Shaping a nanobody interface against a phage-like protein

The target, a phage-like protein or one domain of it: MSVSKVTICNNALSMIGGQQIASFEEDSKLAQTCRNIYDTTRLSILRSHPWSCAKKRQILSPVSTYPSFGYAHAFPLPSDYVLIISANTECYEVENRHILANAEVIHLEYVFDNDNEQTWDAMLVEAMTYKMASKLCKPVTGSDAAGQSAEAQFQFLIKQARTVNGQERPSQDVQYAESSYYWERF

The starting nanobody, our binder: QVQLQESGGGLVQAGGSLRLSCAASEHIPSINAVGWFRQAPGKEREFVAAIRVSYGFAYYADSVKGRFTISRDNAKRTQYLQMSSLKPEDTAVYYCAAQKKPGFPTNEEYYDYWGQGTQVTVSS

This is the structural model for those sequences.
């Protein structure tokens, strides 16, 4: 059994005592509820930690018409950008989906929106499943109890990931990680 | 009737190691997680370790983290608990369990199949 959108949703639904879906795209209220929250949930989790299974590198070149002052150059962030892991300079700002810096090029290491669940590591799958269970619980069952348990497990997993991984390194990307948690809440 | 059977229990000195095994009598389709629980005399049964069958994510109780390792051989349908640095407080009957319907791996109420238990005794 491989990891997919439907298996993640069905495992989440089972944890909260909900019914199952036959496919992610089926014409049902339950599947629509899953679809309505799935992508934003994935993005929120990807913003929360520098996941190695969603890590990319790219060399960025500047545009000529921005910024007006403060830095010499602006570098458009990749279209699949979620979170900066590192750059070849410590002196930069993120503004309007650009990196502002004085360097002539940016060597960017970043988290990208990996929407291929088959490439996810086990911790990301687990985190996504609990967060989906947490978010689905009230709309699907009308109750909070199993959803609160799922949320607690999610927070524990994220804390565990941060203790083991690169969130303990000094980094310029901390600002985005903290903000993304608040944007996901219903 | 599917039965789980533990083996590998016994007496060991503190600081020692044991490996517990658990096998099912026949194939259980669609198992979500497998786990180990333990019950010391006069105490309630408590969670020890669990692993998701399909992608290998493991859970550990705080009291055993770093000392115990759970694993599963899916081809043999066998789960293992490698116990190292054993302490007298690890003395208990150890039960293997399997969760068919997806649920919380640390909560025994979500496990559908249970073994008979195997005694582990750690002498000081």
């Amino acid at each position: 059994m491989s990891v997919s959108k439907v298996t993640i949703c069905n495992n989440a639904l089972s944890m909260i005592g909900g019914q199952q879906i036959a496919s992610f795209e089926e014409d049902s209220k339950l599947a629509q509820t899953c679809r309505n929250i799935y992508d934003t949930t994935r993005l929120s989790i990807l913003r929360s930690h520098p996941w190695s299974c969603a890590k990319k590198r790219q060399i960025l070149s500047p545009v000529s018409t921005y910024p007006s002052f403060g830095y010499a150059h602006a570098f458009p962030l990749p279209s699949d950008y979620v979170l900066i892991i590192s750059a070849n300079t410590e002196c930069y700002e993120v503004e309007n989906r650009h990196i502002l810096a004085n360097a002539e090029v940016i060597h960017l290491e970043y988290v990208f929106d990996n929407d291929n669940e088959q490439t996810w590591d086990a911790m990301l799958v687990e985190a996504m499943t609990y967060k989906m269970a947490s978010k689905l619980c009230k709309p699907v069952t009308g109750s909070d109890a199993a959803g609160q348990s799922a949320e607690a497990q999610f927070q524990f997993l994220i804390k565990q990931a941060r203790t083991v991984n690169g969130q303990e390194r000094p980094s310029q990307d901390v600002q985005y990680a903290e903000s993304s948690y608040y944007w996901e809440r219903f | 009737q599917v039965q789980l059977q533990e083996s590998g229990g016994g007496l060991v000195q503190a600081g020692g190691s044991l490996r517990l095994s658990c096998a099912a009598s026949e194939h259980i389709p669609s198992i979500n997680a497998v786990g180990w629980f333990r019950q010391a005399p006069g105490k309630e049964r408590e969670f020890v370790a669990a692993i998701r069958v399909s992608y290998g994510f493991a859970y550990y109780a705080d009291s055993v983290k770093g000392r115990f390792t759970i694993s599963r051989d899916n081809a043999k349908r066998t789960q293992y608990l490698q116990m190292s640095s054993l302490k007298p407080e690890d003395t208990a009957v150890y039960y293997c369990a399997a969760q068919k319907k997806p649920g919380f791996p640390t909560n025994e109420e979500y496990y559908d199949y249970w073994g008979q238990g195997t005694q582990v005794t750690v002498s000081s």

The site is mostly helical, taking in target Asn11, Ser14 and Met15, the stretch from Ala122 to Tyr130, and another from Ser149 to Gln160. At the start, the binder's CDR2 loop surrounds target Glu126 with Arg52, Tyr55, Phe57 and Tyr59, while CDR3 presents Pro102 and Phe104 near target Ser14 and Met15. Numbering is sequential along each chain, not by an antibody scheme. Every structure and effect on binding here comes from computation, not experiment.

1. Q: Would Ser54Thr/Tyr59Arg/Pro102Phe hurt the binder's grip?

A: Yes, predicted binding weakens. In a different pose, Thr54 meets target Met1, and Phe102 spreads over target Asn11, Met15, Glu126, Thr129 and Tyr130. Arg59 gives up the tyrosine's hydrogen bonds to target Glu126 and Tyr130 and lies against Phe186. No single mutation can be blamed.

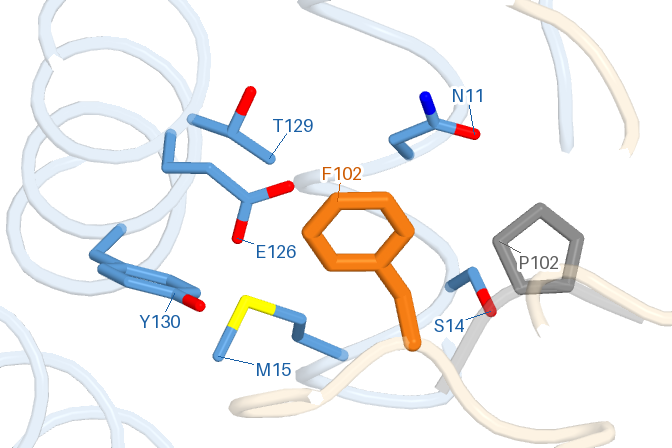
Pro102Phe near target Asn11, Met15 and Thr129, with the old side chain gray, the new one orange and target residues blue. Throughout, dashed lines are the polar contacts of just the one model drawn; a bond that most other predictions lack is treated as absent in the text.

2. Q: Is Asn32Asp/Tyr59Lys a favourable change?

A: No, it is predicted to be unfavourable. Position 32, in CDR1, only grazes target Asn11 either way. Lys59 loses the bonds to target Glu126 and Tyr130 and merely brushes Gln153 and Phe156, which probably makes a poor trade.

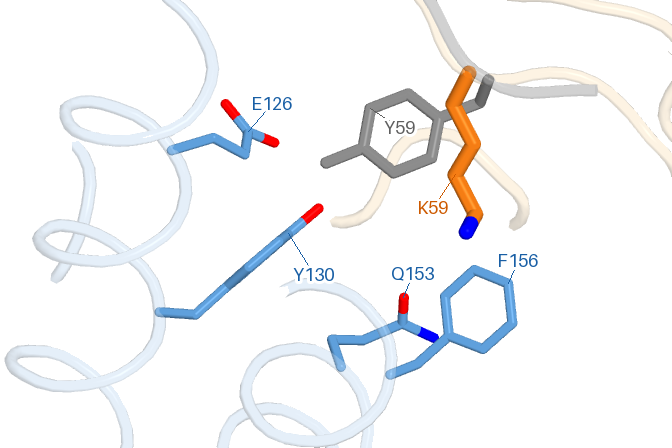
Tyr59Lys with target Glu126, Tyr130, Gln153 and Phe156.

3. Q: Is the Pro102Phe/Thr106Phe candidate a better binder than the starting design?

A: Yes, it is predicted to bind better, and both mutations carry forward. Phe102 keeps proline's backbone hydrogen bond to target Ser14 and contact with Asn11, adding Met15 and Thr129. Position 106 goes from skimming target Gln153 to resting on Phe186. The rings plausibly bury more surface, though their contributions cannot be separated.

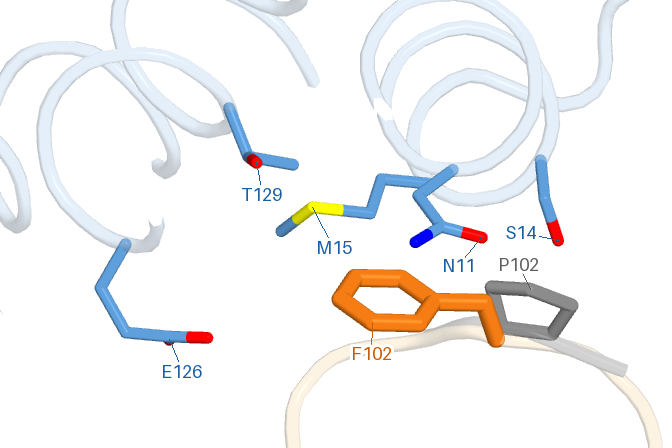
Pro102Phe near target Ser14, Met15 and Thr129, with the old binder overlaid on the new pose.

4. Q: Would Tyr55Val/Phe57Tyr loosen the binder's hold?

A: Yes, the modelled hold is far weaker. Val55 keeps target Ala122 but loses Val125 and the hydrogen bond to Glu126. Tyr57 retains Met123 but leaves Ala122, Glu126 and Leu157. A shorter side chain and an added hydroxyl may both suit this largely hydrophobic patch poorly.

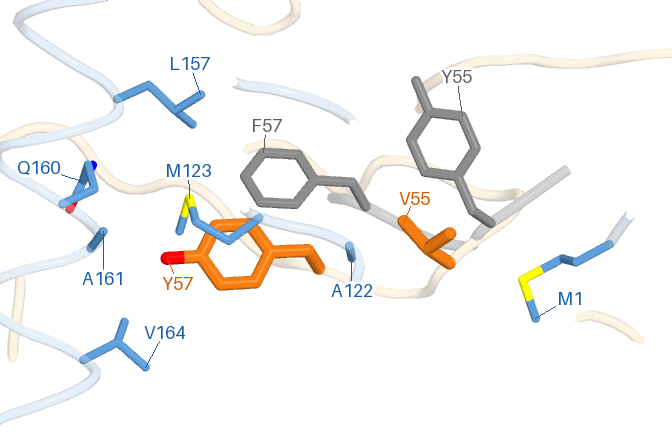
Tyr55Val/Phe57Tyr with target Ala122, Met123 and Leu157.

5. Q: Does Ser54Ala/Phe106Arg favour binding?

A: No, the prediction is strongly unfavourable, and the candidate has no reliable placement. Ser54 had hardly reached target Met1, so losing Phe106's aromatic contact with target Phe186 is the likelier cause.

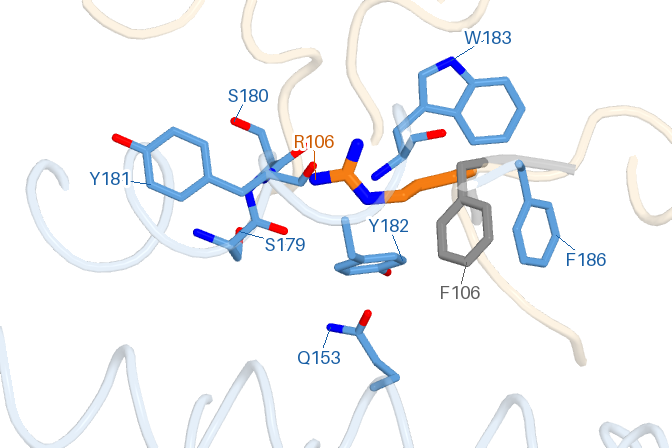
Phe106Arg near target Gln153 and Phe186, overlaid on the earlier pose.

6. Q: Does Ser54Ile/Tyr59Lys/Tyr110Leu beat the best design so far?

A: No, it is a much poorer binder in the model, with a different pose. Ile54 just brushes target Asn11, and Lys59 leaves target Glu126 and Tyr130 for Glu184. In CDR3, Leu110 has no hydroxyl to maintain the tyrosine's bond to the backbone of target Met15.

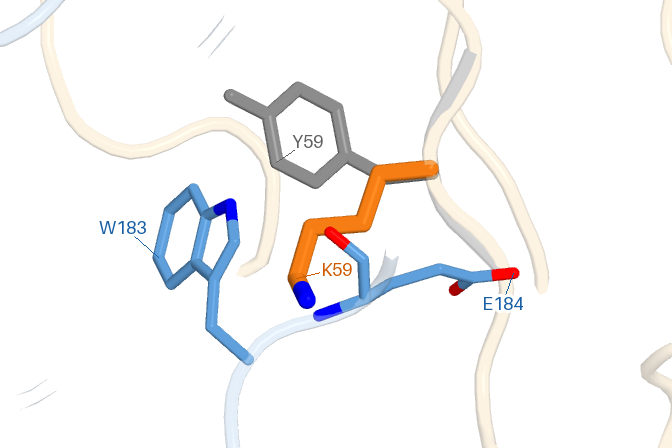
Tyr59Lys near target Trp183 and Glu184, with the old binder overlaid on the new pose.

7. Q: Would Ser54Asn/Tyr55Phe weaken the grip?

A: Yes, predicted binding falls sharply. Asn54 settles against target Met1, and Phe55 covers target Val3, Ala122 and Val125. The ring still packs but cannot hydrogen-bond to Glu126, which suggests that the hydroxyl matters.

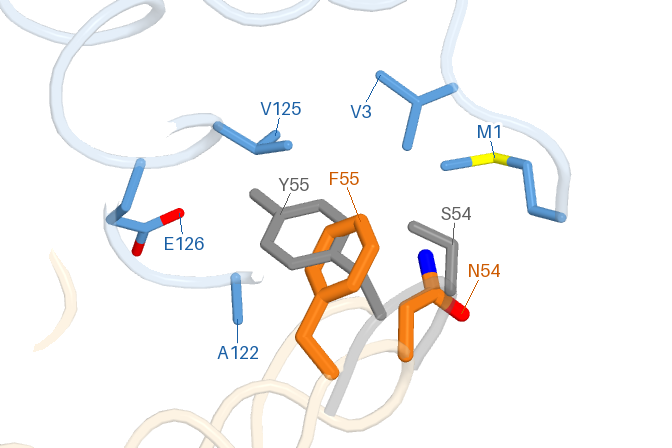
Ser54Asn/Tyr55Phe with target Met1, Val3, Val125 and Glu126.

8. Q: Is Tyr55Met/Gly56His/Gly103Tyr a helpful change?

A: No, it is expected to be very harmful. Met55 holds only target Val125, His56 finds no stable partner, and Tyr103 grazes target Met15 as glycine did. Binder Phe102 gains target Glu126, but Arg52 stops packing against it and Phe57 leaves target Leu157.

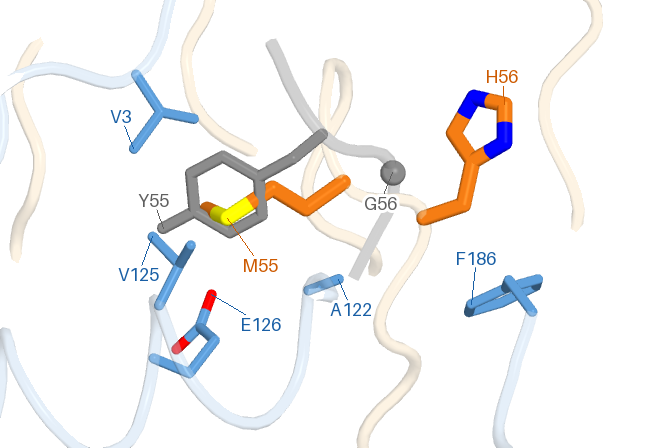
Tyr55Met/Gly56His with target Ala122, Val125 and Glu126.

9. Q: Is the Arg52Lys/Phe102His candidate the better binder?

A: No, it is predicted to be far poorer, with no dependable pose. Lysine keeps the charge but lacks the forked guanidinium group with which Arg52 salt-bridges target Glu126. Histidine is smaller and more polar than the ring that lay on target Met15. Either could be responsible.

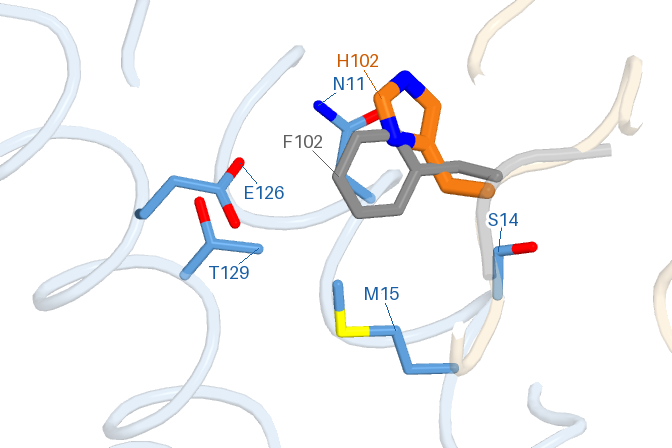
Phe102His near target Asn11, Met15 and Thr129.

10. Q: Would Tyr55Phe/Ala58Pro/Phe106Gly cost the binder its hold?

A: Yes, much of it, by prediction. Phe55 abandons the bond to target Glu126 and moves to Met123 and Leu157, both of which binder Phe57 loses. Pro58 makes no lasting contact, and Gly106 has no side chain to offer target Phe186.

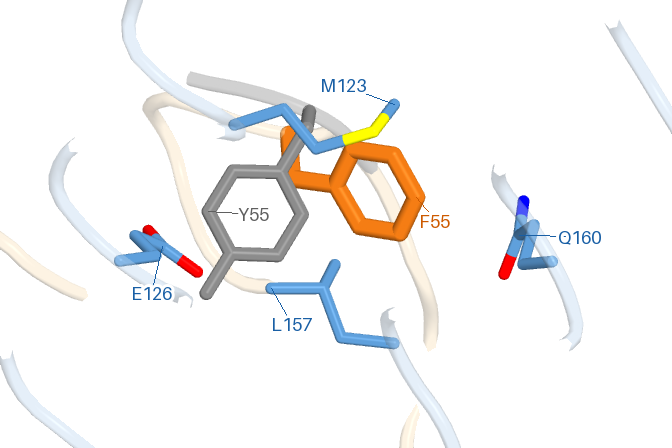
Tyr55Phe with target Met123, Glu126 and Leu157, with the old binder overlaid on the new pose.

11. Q: Is Tyr55Phe/Ala58Thr favourable?

A: No, it is computed to be strongly unfavourable. Position 58 stays off the target, while Phe55 again covers target Val3, Ala122 and Val125 without bonding to Glu126. The repetition points to the missing hydroxyl, although Thr58 could disturb the loop.

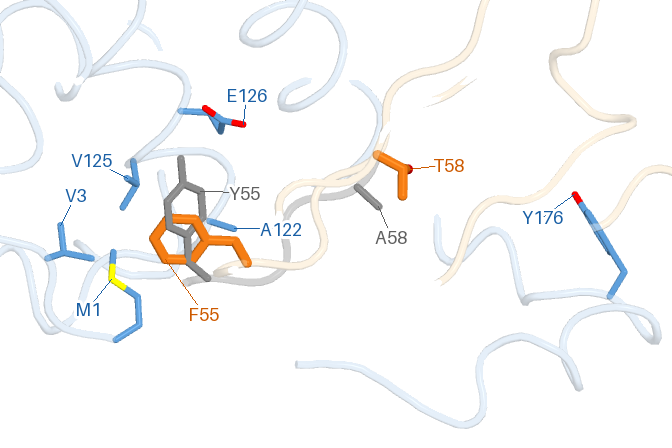
Tyr55Phe/Ala58Thr with target Val3, Ala122, Val125 and Glu126.

12. Q: Does Arg52Glu/Phe106Gly improve on the best design so far?

A: No, predicted binding is far poorer, and the pose is uncertain. Glu52 replaces the salt-bridge partner of target Glu126 with a like charge, which should repel it. Gly106 also removes the ring that met target Phe186.

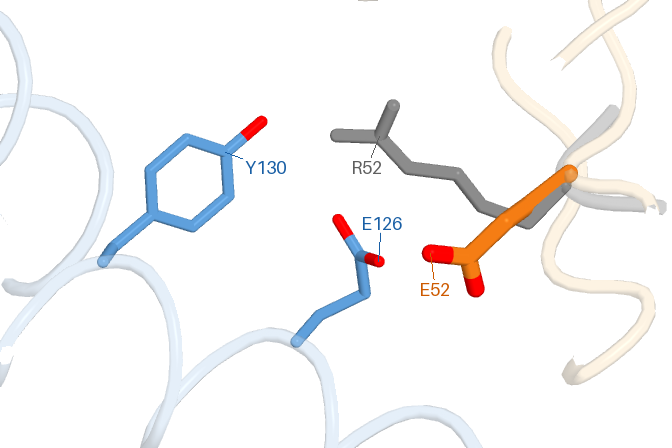
Arg52Glu near target Glu126 and Tyr130, overlaid on the earlier pose.

13. Q: Would Phe102Asp/Phe104Tyr hurt binding?

A: Yes, severely in the model, which finds no convincing pose. Asp102 puts a charge where a ring covered target Met15. Tyr104 adds a hydroxyl where phenylalanine nestled among target Met15, Tyr130, Ser149 and Ala150. Burying either polar group could be costly.

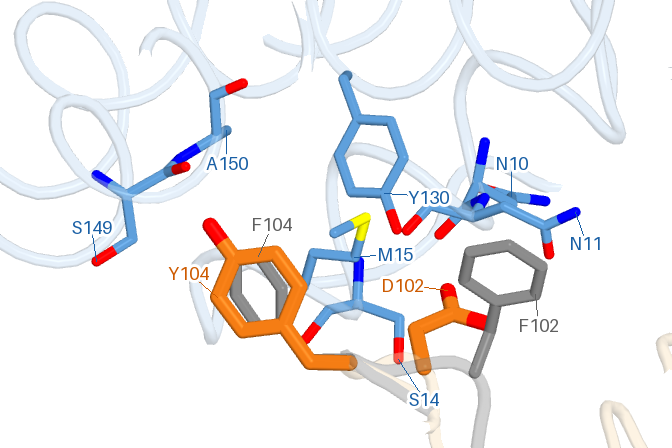
Phe102Asp/Phe104Tyr near target Met15, Tyr130 and Ala150, overlaid on the earlier pose.

14. Q: Is Lys101Ser/Gly103Leu a change for the good?

A: No, it is predicted to be much worse. Ser101 grazes target Ser14 as lysine did, and Leu103 skims target Met15, Tyr130 and Gln153. The pose moves: binder Phe104 gains a backbone bond to target Gln153, while Tyr55 swaps its bond to target Glu126 for one to Asn11. Glycine's flexibility may help position the loop.

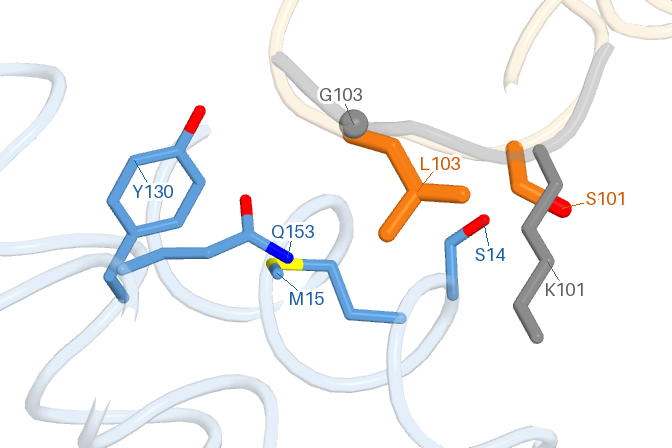
Lys101Ser/Gly103Leu near target Ser14, Met15 and Gln153, with the old binder overlaid on the new pose.

15. Q: Does Ala58Thr/Phe102Arg make a better binder?

A: No, a far poorer one is expected, with no trustworthy pose. Ala58 had no stable target contact, so suspicion falls on Arg102, which brings charge to the spot where phenylalanine covered target Asn11, Met15 and Thr129.

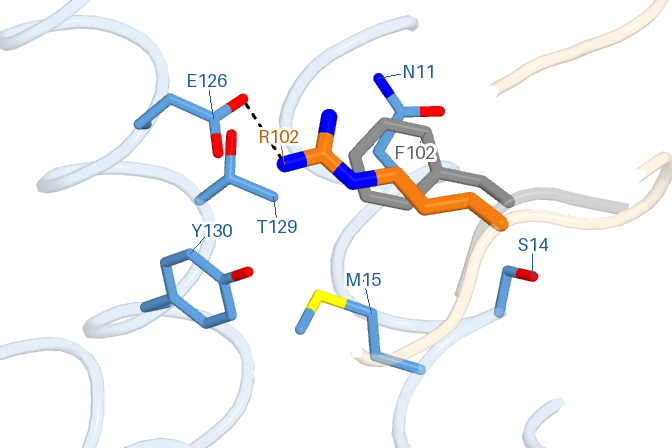
Phe102Arg near target Asn11, Met15 and Thr129.

16. Q: Would Ser54Thr/Tyr59Arg/Pro105Leu hurt the grip?

A: No, predicted binding improves, and all three mutations are kept. Thr54 rests on target Ser2. Arg59 gives up target Glu126 and Tyr130 but hydrogen-bonds to Gln153 and lies along Phe156. Position 105 goes from grazing target Tyr130 to grazing Glu126, and binder Lys101 settles onto target Ser14. Thr54 and Arg59 also appeared in the first candidate, so their value apparently depends on the surrounding residues and the pose.

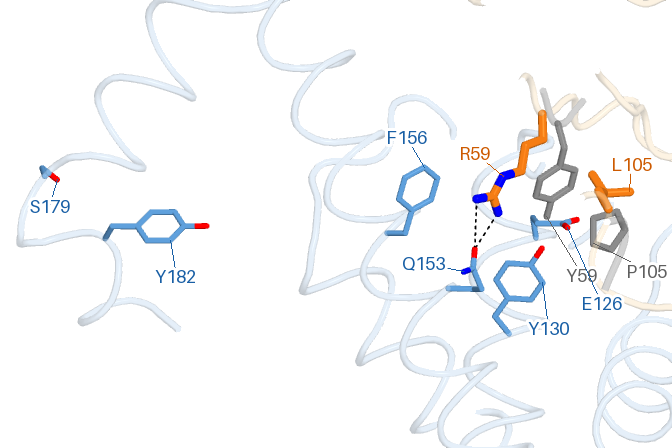
Tyr59Arg/Pro105Leu with target Glu126, Tyr130, Gln153 and Phe156.

The best design overall carries Ser54Thr/Tyr59Arg/Pro102Phe/Pro105Leu/Thr106Phe. It has a confidently modelled interface and is predicted to bind far better than the start.

Its sequence: QVQLQESGGGLVQAGGSLRLSCAASEHIPSINAVGWFRQAPGKEREFVAAIRVTYGFARYADSVKGRFTISRDNAKRTQYLQMSSLKPEDTAVYYCAAQKKFGFLFNEEYYDYWGQGTQVTVSS

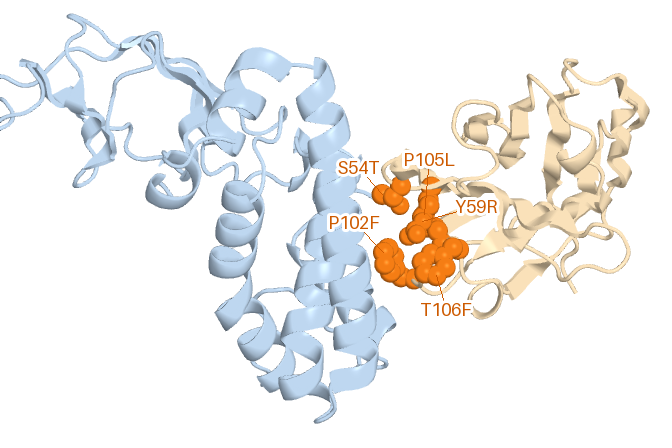
The final complex, with the target pale blue, the binder pale orange and side chains that differ from the start as orange spheres.

What does this target want? The predictions favour a polar anchor surrounded by aromatic packing. Target Glu126 takes a salt bridge from binder Arg52 and a hydrogen bond from Tyr55. Binder Phe57 covers target Ala122, Met123 and Leu157, while Phe102 and Phe104 share target Met15, with the backbone of 102 bonded to target Ser14. At the edge, binder Phe106 and Arg59 engage target Gln153, and Thr54 meets target Ser2.

The predictions disfavour replacing binder Arg52 or Tyr55, putting polar or charged side chains at 102, lysine at 59, bulk at 103, and removing the ring at 106. Every mutation was tried in company, so these preferences remain inferences.